The binder covers a surface of the DUF4912 domain-containing protein from Bacillaceae that has two parts: a helix with exposed, mostly nonpolar side chains, and a neighbouring strand with backbone groups free for pairing.

Target sequence: MKILEHLPSMNQLNHLHGDAMTLLMRTPSMLFLQWNIGRKTEMALSIICSEEYTSLKKTIRFYQKKKNSLYFKDFRISDHHSHLFIEGIGSDAGYYAELILHTSENSTLTVLKSNELIVTYTNDSQIDWKAYKDEPDSWEKQFSAYTVYDK

Starting minibinder, 82 residues: MTVTREITLADGTTITVTAEVTDADLAAYGGDDAYDPAVLRAAMRYLRDRGPLDAKTYEARAKRILRFLGIELPLRAERPDN

The predicted pose of the binder on its target:
């Protein structure tokens, strides 16, 4: 996986205000993820987590959503990161990301979620995806319930 | 300096928190913004002093308090089994 430090278009340089995460398509094979957490929110999260926000371990969890499956890849980030370029994505899938804080209690707190992008172009996948295991029954049940209603 | 706020939690409970605005809060945030961290600390301490909470209850209460402070996040807390 390559991460390229490349500025988006001029219209995107200072567009995130407050607490937000945005996922954009840069090319058919590369996505751009950008996020921001405001100063007031950093303070609040430090208090909630009982640890300085800047000291918390942070993960971007990047999801690949296919017809009946959800996969993810985790990217460890430092406090100074505010964007990622993500290459090697597959096709015929939806993509979104989350910002996850790791607390000192072996617990996590998800604090941002991006928009979803649908990728329909053919791409060679270079990401080592993992199947999502958080609540596999509820994920499958959710889709099954949606598709079961045939009278 | 102290500030008192009433906060209504997700279960309908109203708590009254009295918070001390510290010199550190004023240096970090200035003016009226310094009240928010003080109130949040007092509210979170109040919740912790009432005993341990499961992740779901903690998440809901933290989200409500943040919303009172004008902060809206898609919080989702997860803890190990047991």
């Amino acid at each position: 996986m390559k991460i390229l430090e490349h500025l988006p278009s001029m219209n995107q340089l200072n567009h995130l205000h407050g607490d937000a995460m945005t996922l954009l398509m840069r090319t058919p094979s590369m996505l751009f993820l950008q996020w921001n957490i405001g100063r007031k929110t950093e303070m609040a999260l430090s208090i909630i987590c009982s640890e300085e926000y800047t000291s918390l371990k942070k993960t971007i969890r990047f999801y690949q959503k296919k017809k009946n499956s959800l996969y993810f890849k985790d990217f460890r980030i430092s406090d100074h990161h505010s964007h990622l370029f993500i290459e090697g994505i597959g096709s015929d899938a939806g993509y979104y990301a989350e910002l996850i804080l790791h607390t000192s209690e072996n617990s996590t707190l998800t604090v941002l979620k991006s928009n979803e992008l649908i990728v329909t172009y053919t791409n060679d996948s270079q990401i080592d995806w993992k199947a999502y295991k958080d609540e596999p029954d509820s994920w499958e049940k959710q889709f099954s319930a949606y598709t079961v209603y045939d009278k | 300096m102290t500030v008192t706020r009433e906060i209504t939690l997700a279960d309908g409970t109203t708590i009254t928190v009295t918070a001390e605005v510290t010199d550190a809060d004023l240096a970090a945030y200035g003016g009226d913004d310094a009240y928010d961290p003080a109130v949040l600390r007092a509210a979170m301490r109040y919740l912790r002093d009432r005993g341990p909470l499961d992740a779901k209850t903690y998440e809901a209460r933290a989200k409500r308090i943040l919303r009172f402070l004008g902060i809206e996040l898609p919080l989702r807390a997860e803890r190990p089994d047991n």

The binder's second and third helices lie against target M43, I47 and I48. The following loop lays I71 and L73 over target T41, then leads into a strand whose R76 and E78 pair with target T110 and T108. All structures and effects on binding here are computational judgements from a prediction model, not measurements. Each round edits the best design so far, called the parent.

Round 1 makes P37T+I71T, and predicted affinity is lower. In the parent, helix residue P37 rests on target M43, and I71 on target K40 and T41. Threonine makes both sites more polar, a possible cost, but the variant cannot be placed reliably on the target.

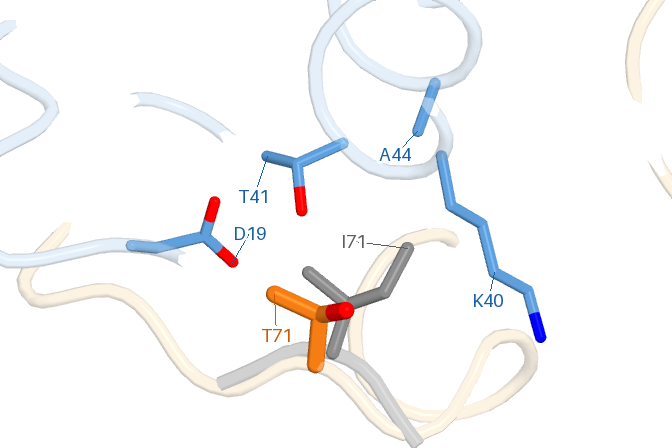
I71T near target K40 and T41, with the old side chain gray, the new one orange and target residues blue. Throughout, dashed lines are the polar contacts of just the one model drawn; only those that persist from model to model count as bonds in the text.

With I71Y+L75F in round 2, the modelled interface deteriorates. Both loop residues become aromatic, including the leucine that lay against target L109 and V111. The rings may be too bulky, though no dependable complex emerges to show it.

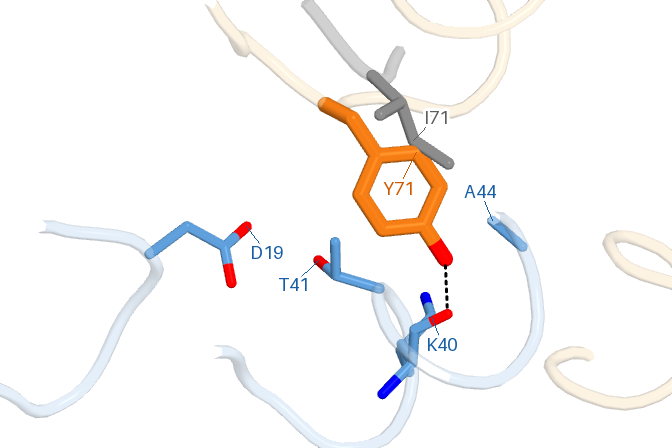
I71Y beside target D19, K40, T41 and A44.

Round 3, I71Y+E78S+R79T, gives a poorer predicted binder. Besides replacing I71, it alters the residue paired with target T108 and an arginine that grazed target S107. The binding mode is again uncertain. Loss of I71 is common to the rounds so far, but never occurs alone.

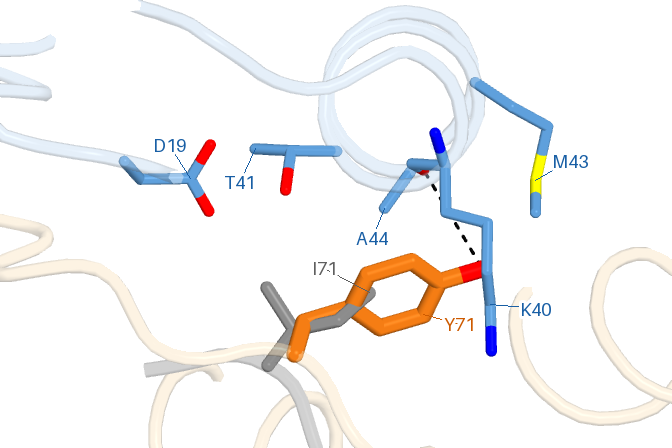
I71Y with target K40, T41, M43 and A44.

In round 4, A27G+M44I leaves predicted affinity about the same, and the parent stays. Position 27, in the first helix, has no lasting contact in either form. Isoleucine at 44 meets target I47 as methionine did, suggesting that either nonpolar shape serves.

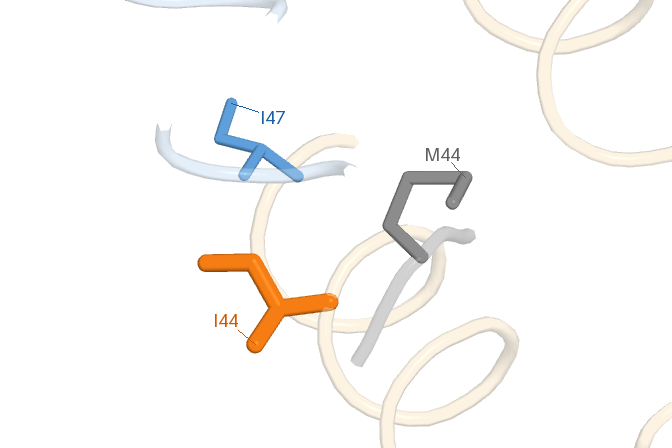
M44I beside target I47, with the old binder laid onto the new pose.

The L66Y+L73K variant of round 5 is inferior by the score. In the parent, third-helix L66 covers target I48, while L73 lies among target D19, T41 and L45. A larger ring or a charge could disturb this packing, but the new geometry is unresolved.

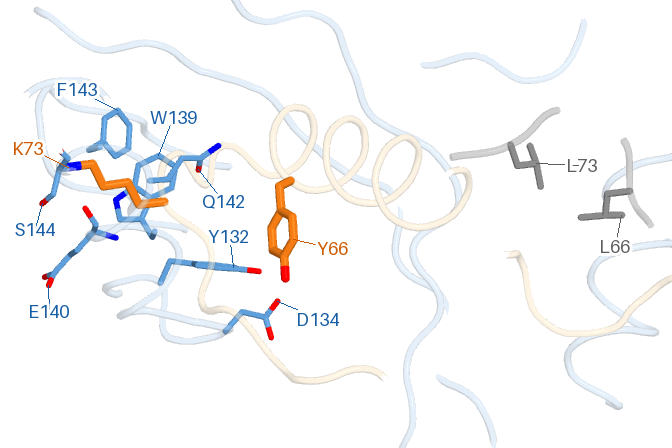
L66Y+L73K laid onto the parent's pose, with target residues including Y132, W139 and F143.

Round 6 tries D36N+L66V+E78L, and the modelled interface deteriorates. D36 had no stable partner, valine shortens the reach toward target I48, and leucine removes a charge opposite target T108. Without a trustworthy pose, the cause remains open.

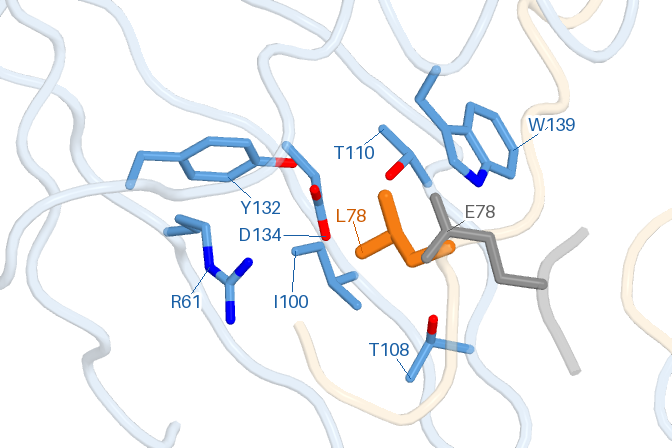
E78L near target R61, T108, T110 and Y132.

Round 7 brings P37A+A77V+P80S, and predicted affinity is higher. A37 keeps the contact with target M43, and V77, like the alanine before it, only brushes target T108 and L109. Where proline leaned on target N106, S80 hydrogen-bonds to its backbone through both main chain and side chain. These bonds may offset the lost contacts of M44 with target I47 and L73 with target L45, although no edit is isolated. All three carry forward.

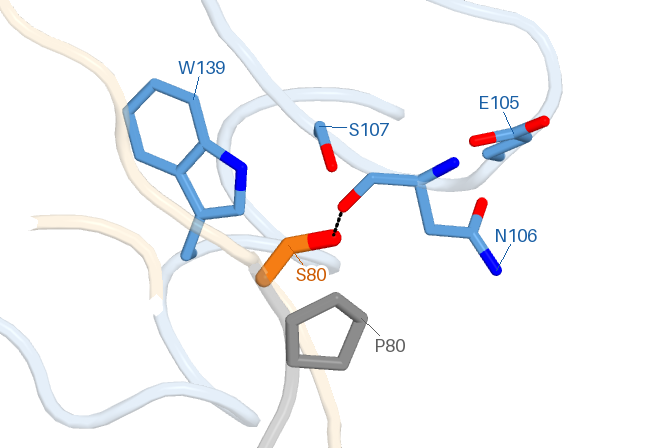
P80S beside target E105, N106 and S107.

After L66I+I71V+S80V in round 8, predicted affinity is much lower. I66 scarcely reaches target A44 and I48, and V71 holds target T41 but loses K40. V80 keeps the main-chain bond to target N106 and trades the hydroxyl's bond for packing, while L75 gains a backbone bond to target T110. Thinner coverage of the target helix plausibly outweighs the additions along the strand.

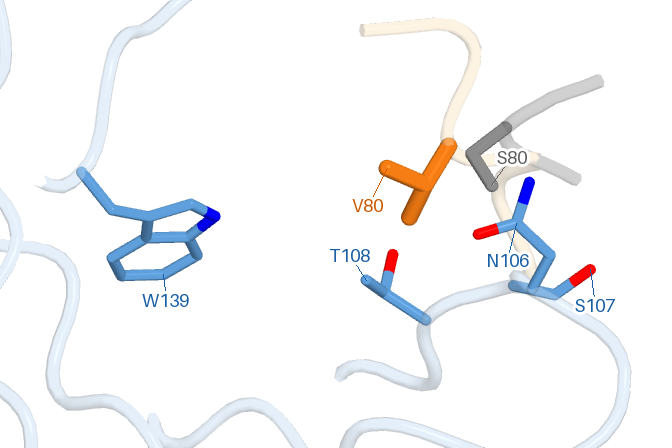
S80V with target N106, S107 and T108.

Round 9, E78K+R79N, is inferior by the score. K78 preserves the backbone pairing with target T108, and N79 adds a hydrogen bond to target S107. However, binder R76 loses its side-chain bond and packing with target T110, which may cost more than the new bond returns.

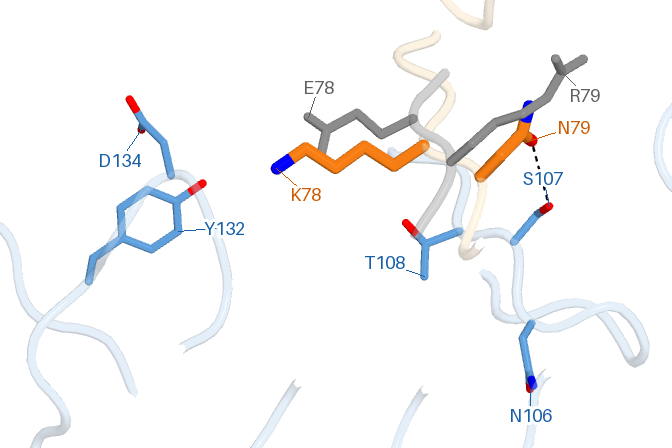
E78K+R79N near target N106, S107 and T108.

With L40F+S80P in round 10, the modelled interface improves greatly. The edited sites do not explain why: second-helix F40 only skims target I47, where leucine pressed on A44 and I47, and P80 exchanges hydrogen bonds to target N106 for packing. The binder shifts, however, and first-helix Y29 now lies against target K40 and hydrogen-bonds to the backbone of K40 and A44. This anchor may repay the loss of D36's salt bridge to target K40 and A37's contact with target M43. The variant becomes the parent.

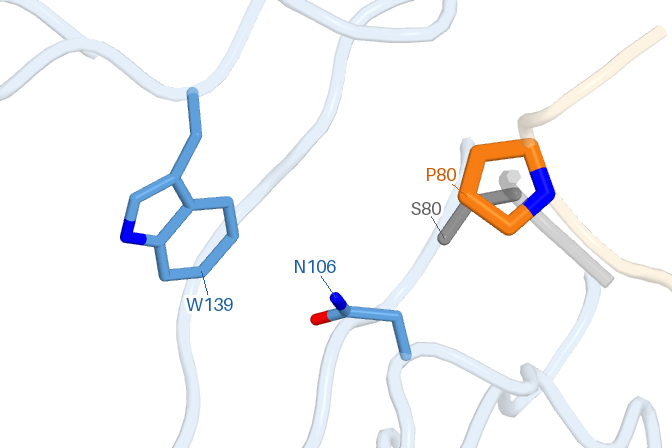
S80P with target N106 and W139.

Round 11 introduces F40N+I65V+L75E, a far poorer predicted binder. The replaced residues lay at target I47, I48 and L109, respectively. Each edit reduces nonpolar surface, and glutamate is probably a poor neighbour for leucine, but no reliable complex is obtained.

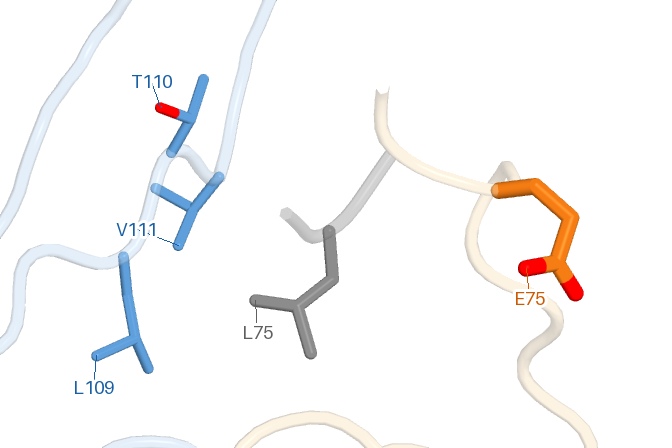
L75E laid onto the parent's pose, beside target L109, T110 and V111.

For A27Y+E78N in round 12, predicted affinity is much lower. Y27 finds no steady partner, whereas N78 adds hydrogen bonds to target T108 and T110. The binder moves, gaining contacts from F40 to target I48 and L73 to target L45, but losing Y29's bond to target A44 and the packing of I65 and P80. Extra local bonds apparently cannot compensate for the changed fit.

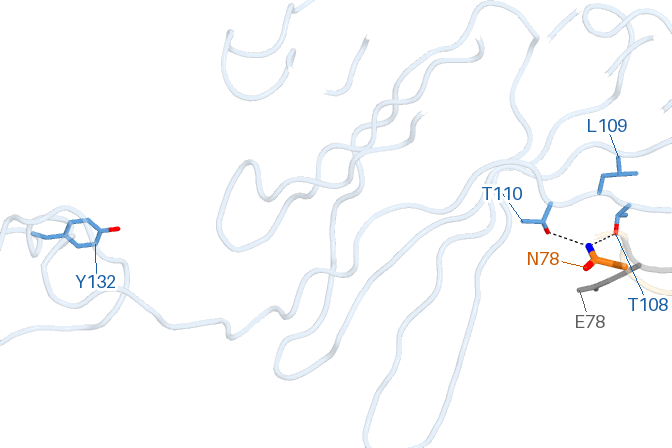
E78N beside target T108, L109 and T110.

Round 13 combines Y29F+F40L+Y58F, and the modelled interface deteriorates. Both new phenylalanines still lie on the target helix, and position 40 remains marginal. Without hydroxyls, however, residue 29 loses its bonds to the backbone of target K40 and A44, and third-helix residue 58 its bond to that of target I48. Those losses are a likely cause, despite added packing by binder L69 and L73.

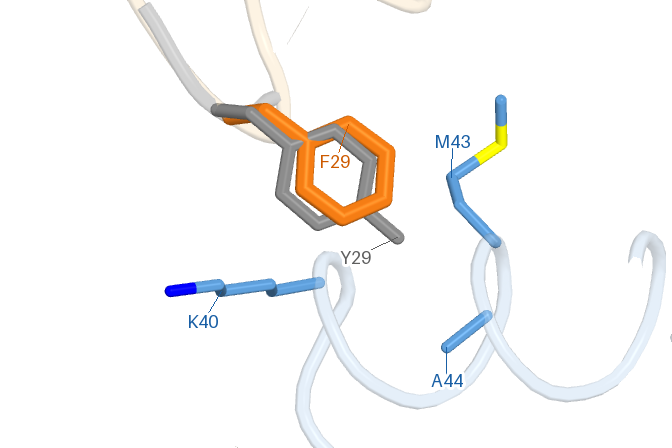
Y29F with target K40, M43 and A44.

In round 14, Y29F+A43G+Y58R is far inferior by the score. F29 retains only its packing on target K40. R58 abandons target I48, S107 and L109 for a salt bridge to target E105, which binder R48 loses, so the net effect seems to be forfeited packing and hydrogen bonds. G43 makes no stable contact but could loosen the second helix.

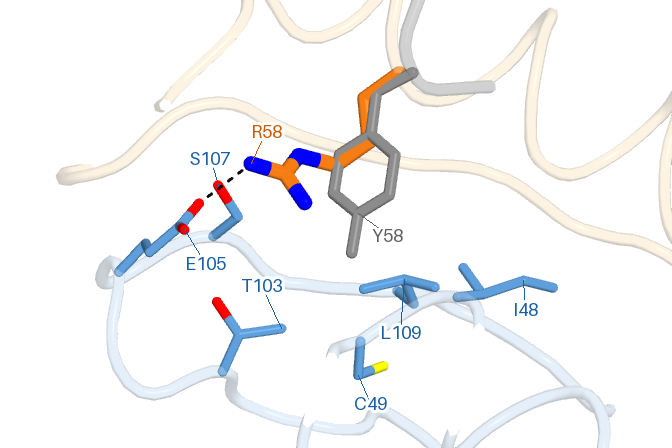
Y58R among target I48, E105, S107 and L109.

Round 15 makes F40L+T57S, and predicted affinity is much lower. L40 settles on target A44 and I47, while position 57 stays off the interface. The pose shifts, restoring the D36 salt bridge and A37 contact while releasing Y29 from target K40 and A44. This looks like a reversal of the round 10 rearrangement.

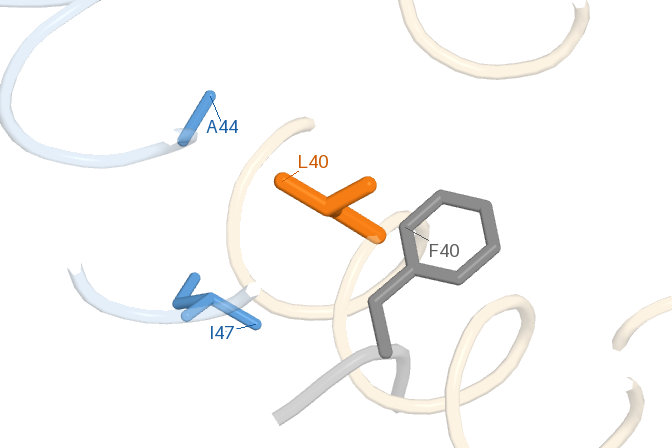
F40L beside target A44 and I47.

Round 16 makes F40L+R61D+A62L, and predicted affinity is higher. Again Y29 gives up its hydrogen bonds as D36 and A37 re-engage, but L40 now reaches target I48 as well as A44 and I47. In the third helix, L62 offers target I48 a larger side chain than alanine did, and D61 has no lasting contact. The contrast with round 15 suggests that fuller enclosure of I48 makes this arrangement pay, though A62L is not separated from R61D. All three edits pass into the parent.

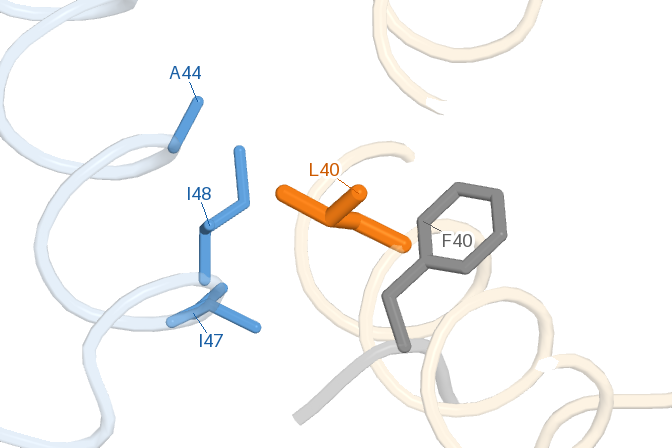
F40L beside target A44, I47 and I48.

With D33Q+R41M+E78Y in round 17, the modelled interface is rated about the same, and the parent is retained. Second-helix Q33 and M41 preserve contacts with target K40 and I47, implying that neither needs a charge. Y78 keeps the pairing with target T108 and also touches target F143, with no evident net benefit.

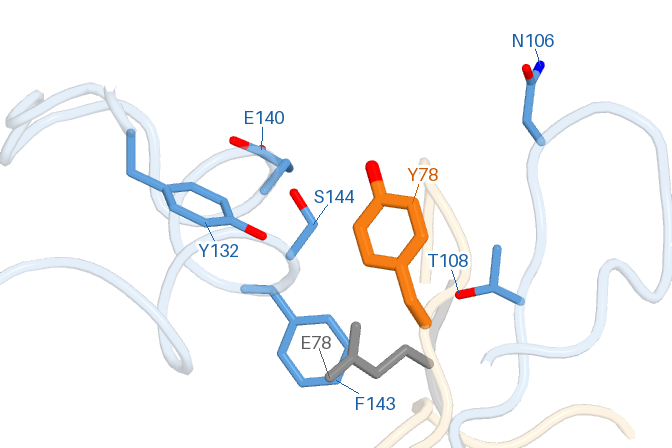
E78Y near target T108, Y132 and F143.

Round 18, D33P+P80S, is level with the parent by the score and is not adopted. P33 leaves target K40 and just grazes M43. S80 regains a backbone bond to target N106, and E78 bonds to target Y132. These changes may be minor or may cancel.

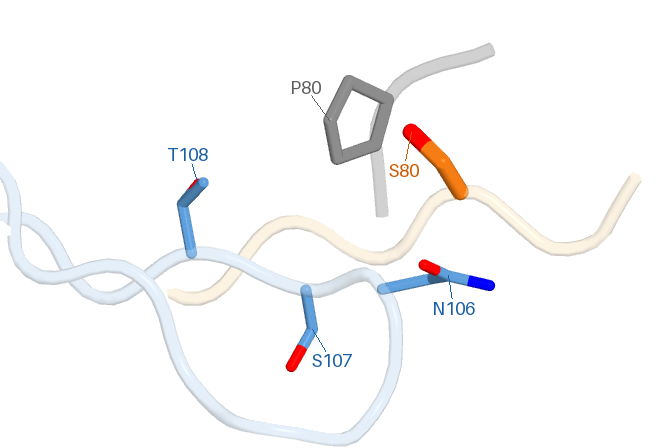
P80S with target N106, S107 and T108.

Round 19 tests Y29M+M44R+R79E, which yields a poorer predicted binder. R44 lies across target I47 and I48 and hydrogen-bonds to target S50 and the I48 backbone, while E79 bonds to target S107. Meanwhile M29 hardly meets target M43, L40 loses target I48, and P74 loses target K113. The lost packing seems to count for more than the polar gains.

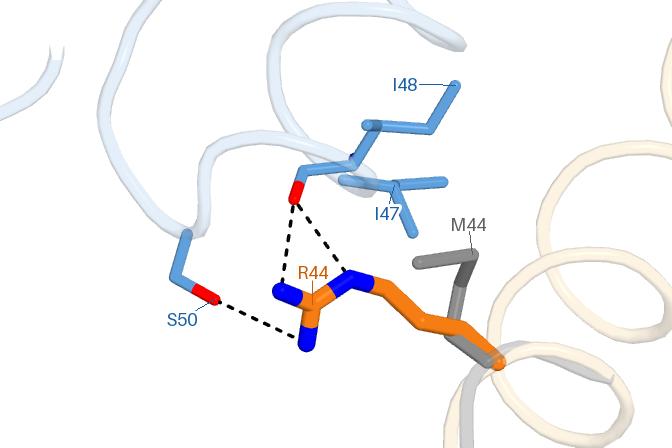
M44R beside target I47, I48 and S50.

The best design overall comes from round 16. It differs from the start by P37A+R61D+A62L+A77V and is a far better predicted binder, with a confidently modelled interface.

Final sequence: MTVTREITLADGTTITVTAEVTDADLAAYGGDDAYDAAVLRAAMRYLRDRGPLDAKTYEADLKRILRFLGIELPLRVERPDN

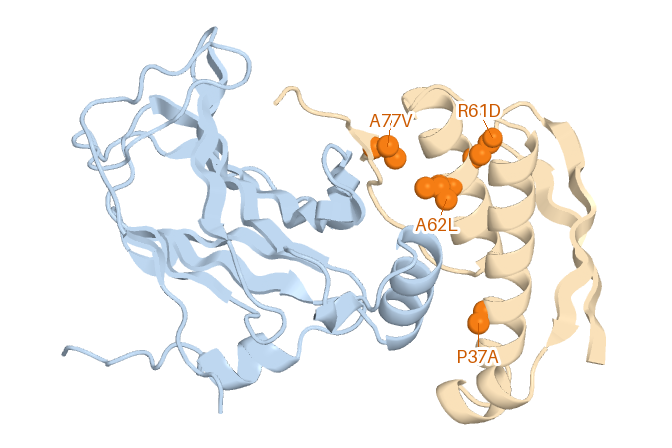
The final complex, with the target pale blue, the binder pale orange and side chains that differ from the start as orange spheres.

Against this target, the predictions favor a close nonpolar cover for the helix. Binder L40, M44, L62 and L66 surround target I48, A37 meets target M43, and D36 forms a salt bridge with target K40. In the alternative pose seen with F40, they favor tyrosines at binder positions 29 and 58, whose hydroxyls reach the helix backbone. They also favor keeping aliphatic I71, L73 and L75 in the loop, followed by a strand paired with target T108 and T110, with R76 bridging to target E98. Binder positions 33, 41 and 80 appear more tolerant. The changes to avoid, though all were tested in combination, are shortened, aromatic or polar replacements for those loop residues, departures from leucine at 66, and new polar contacts bought at the expense of existing packing.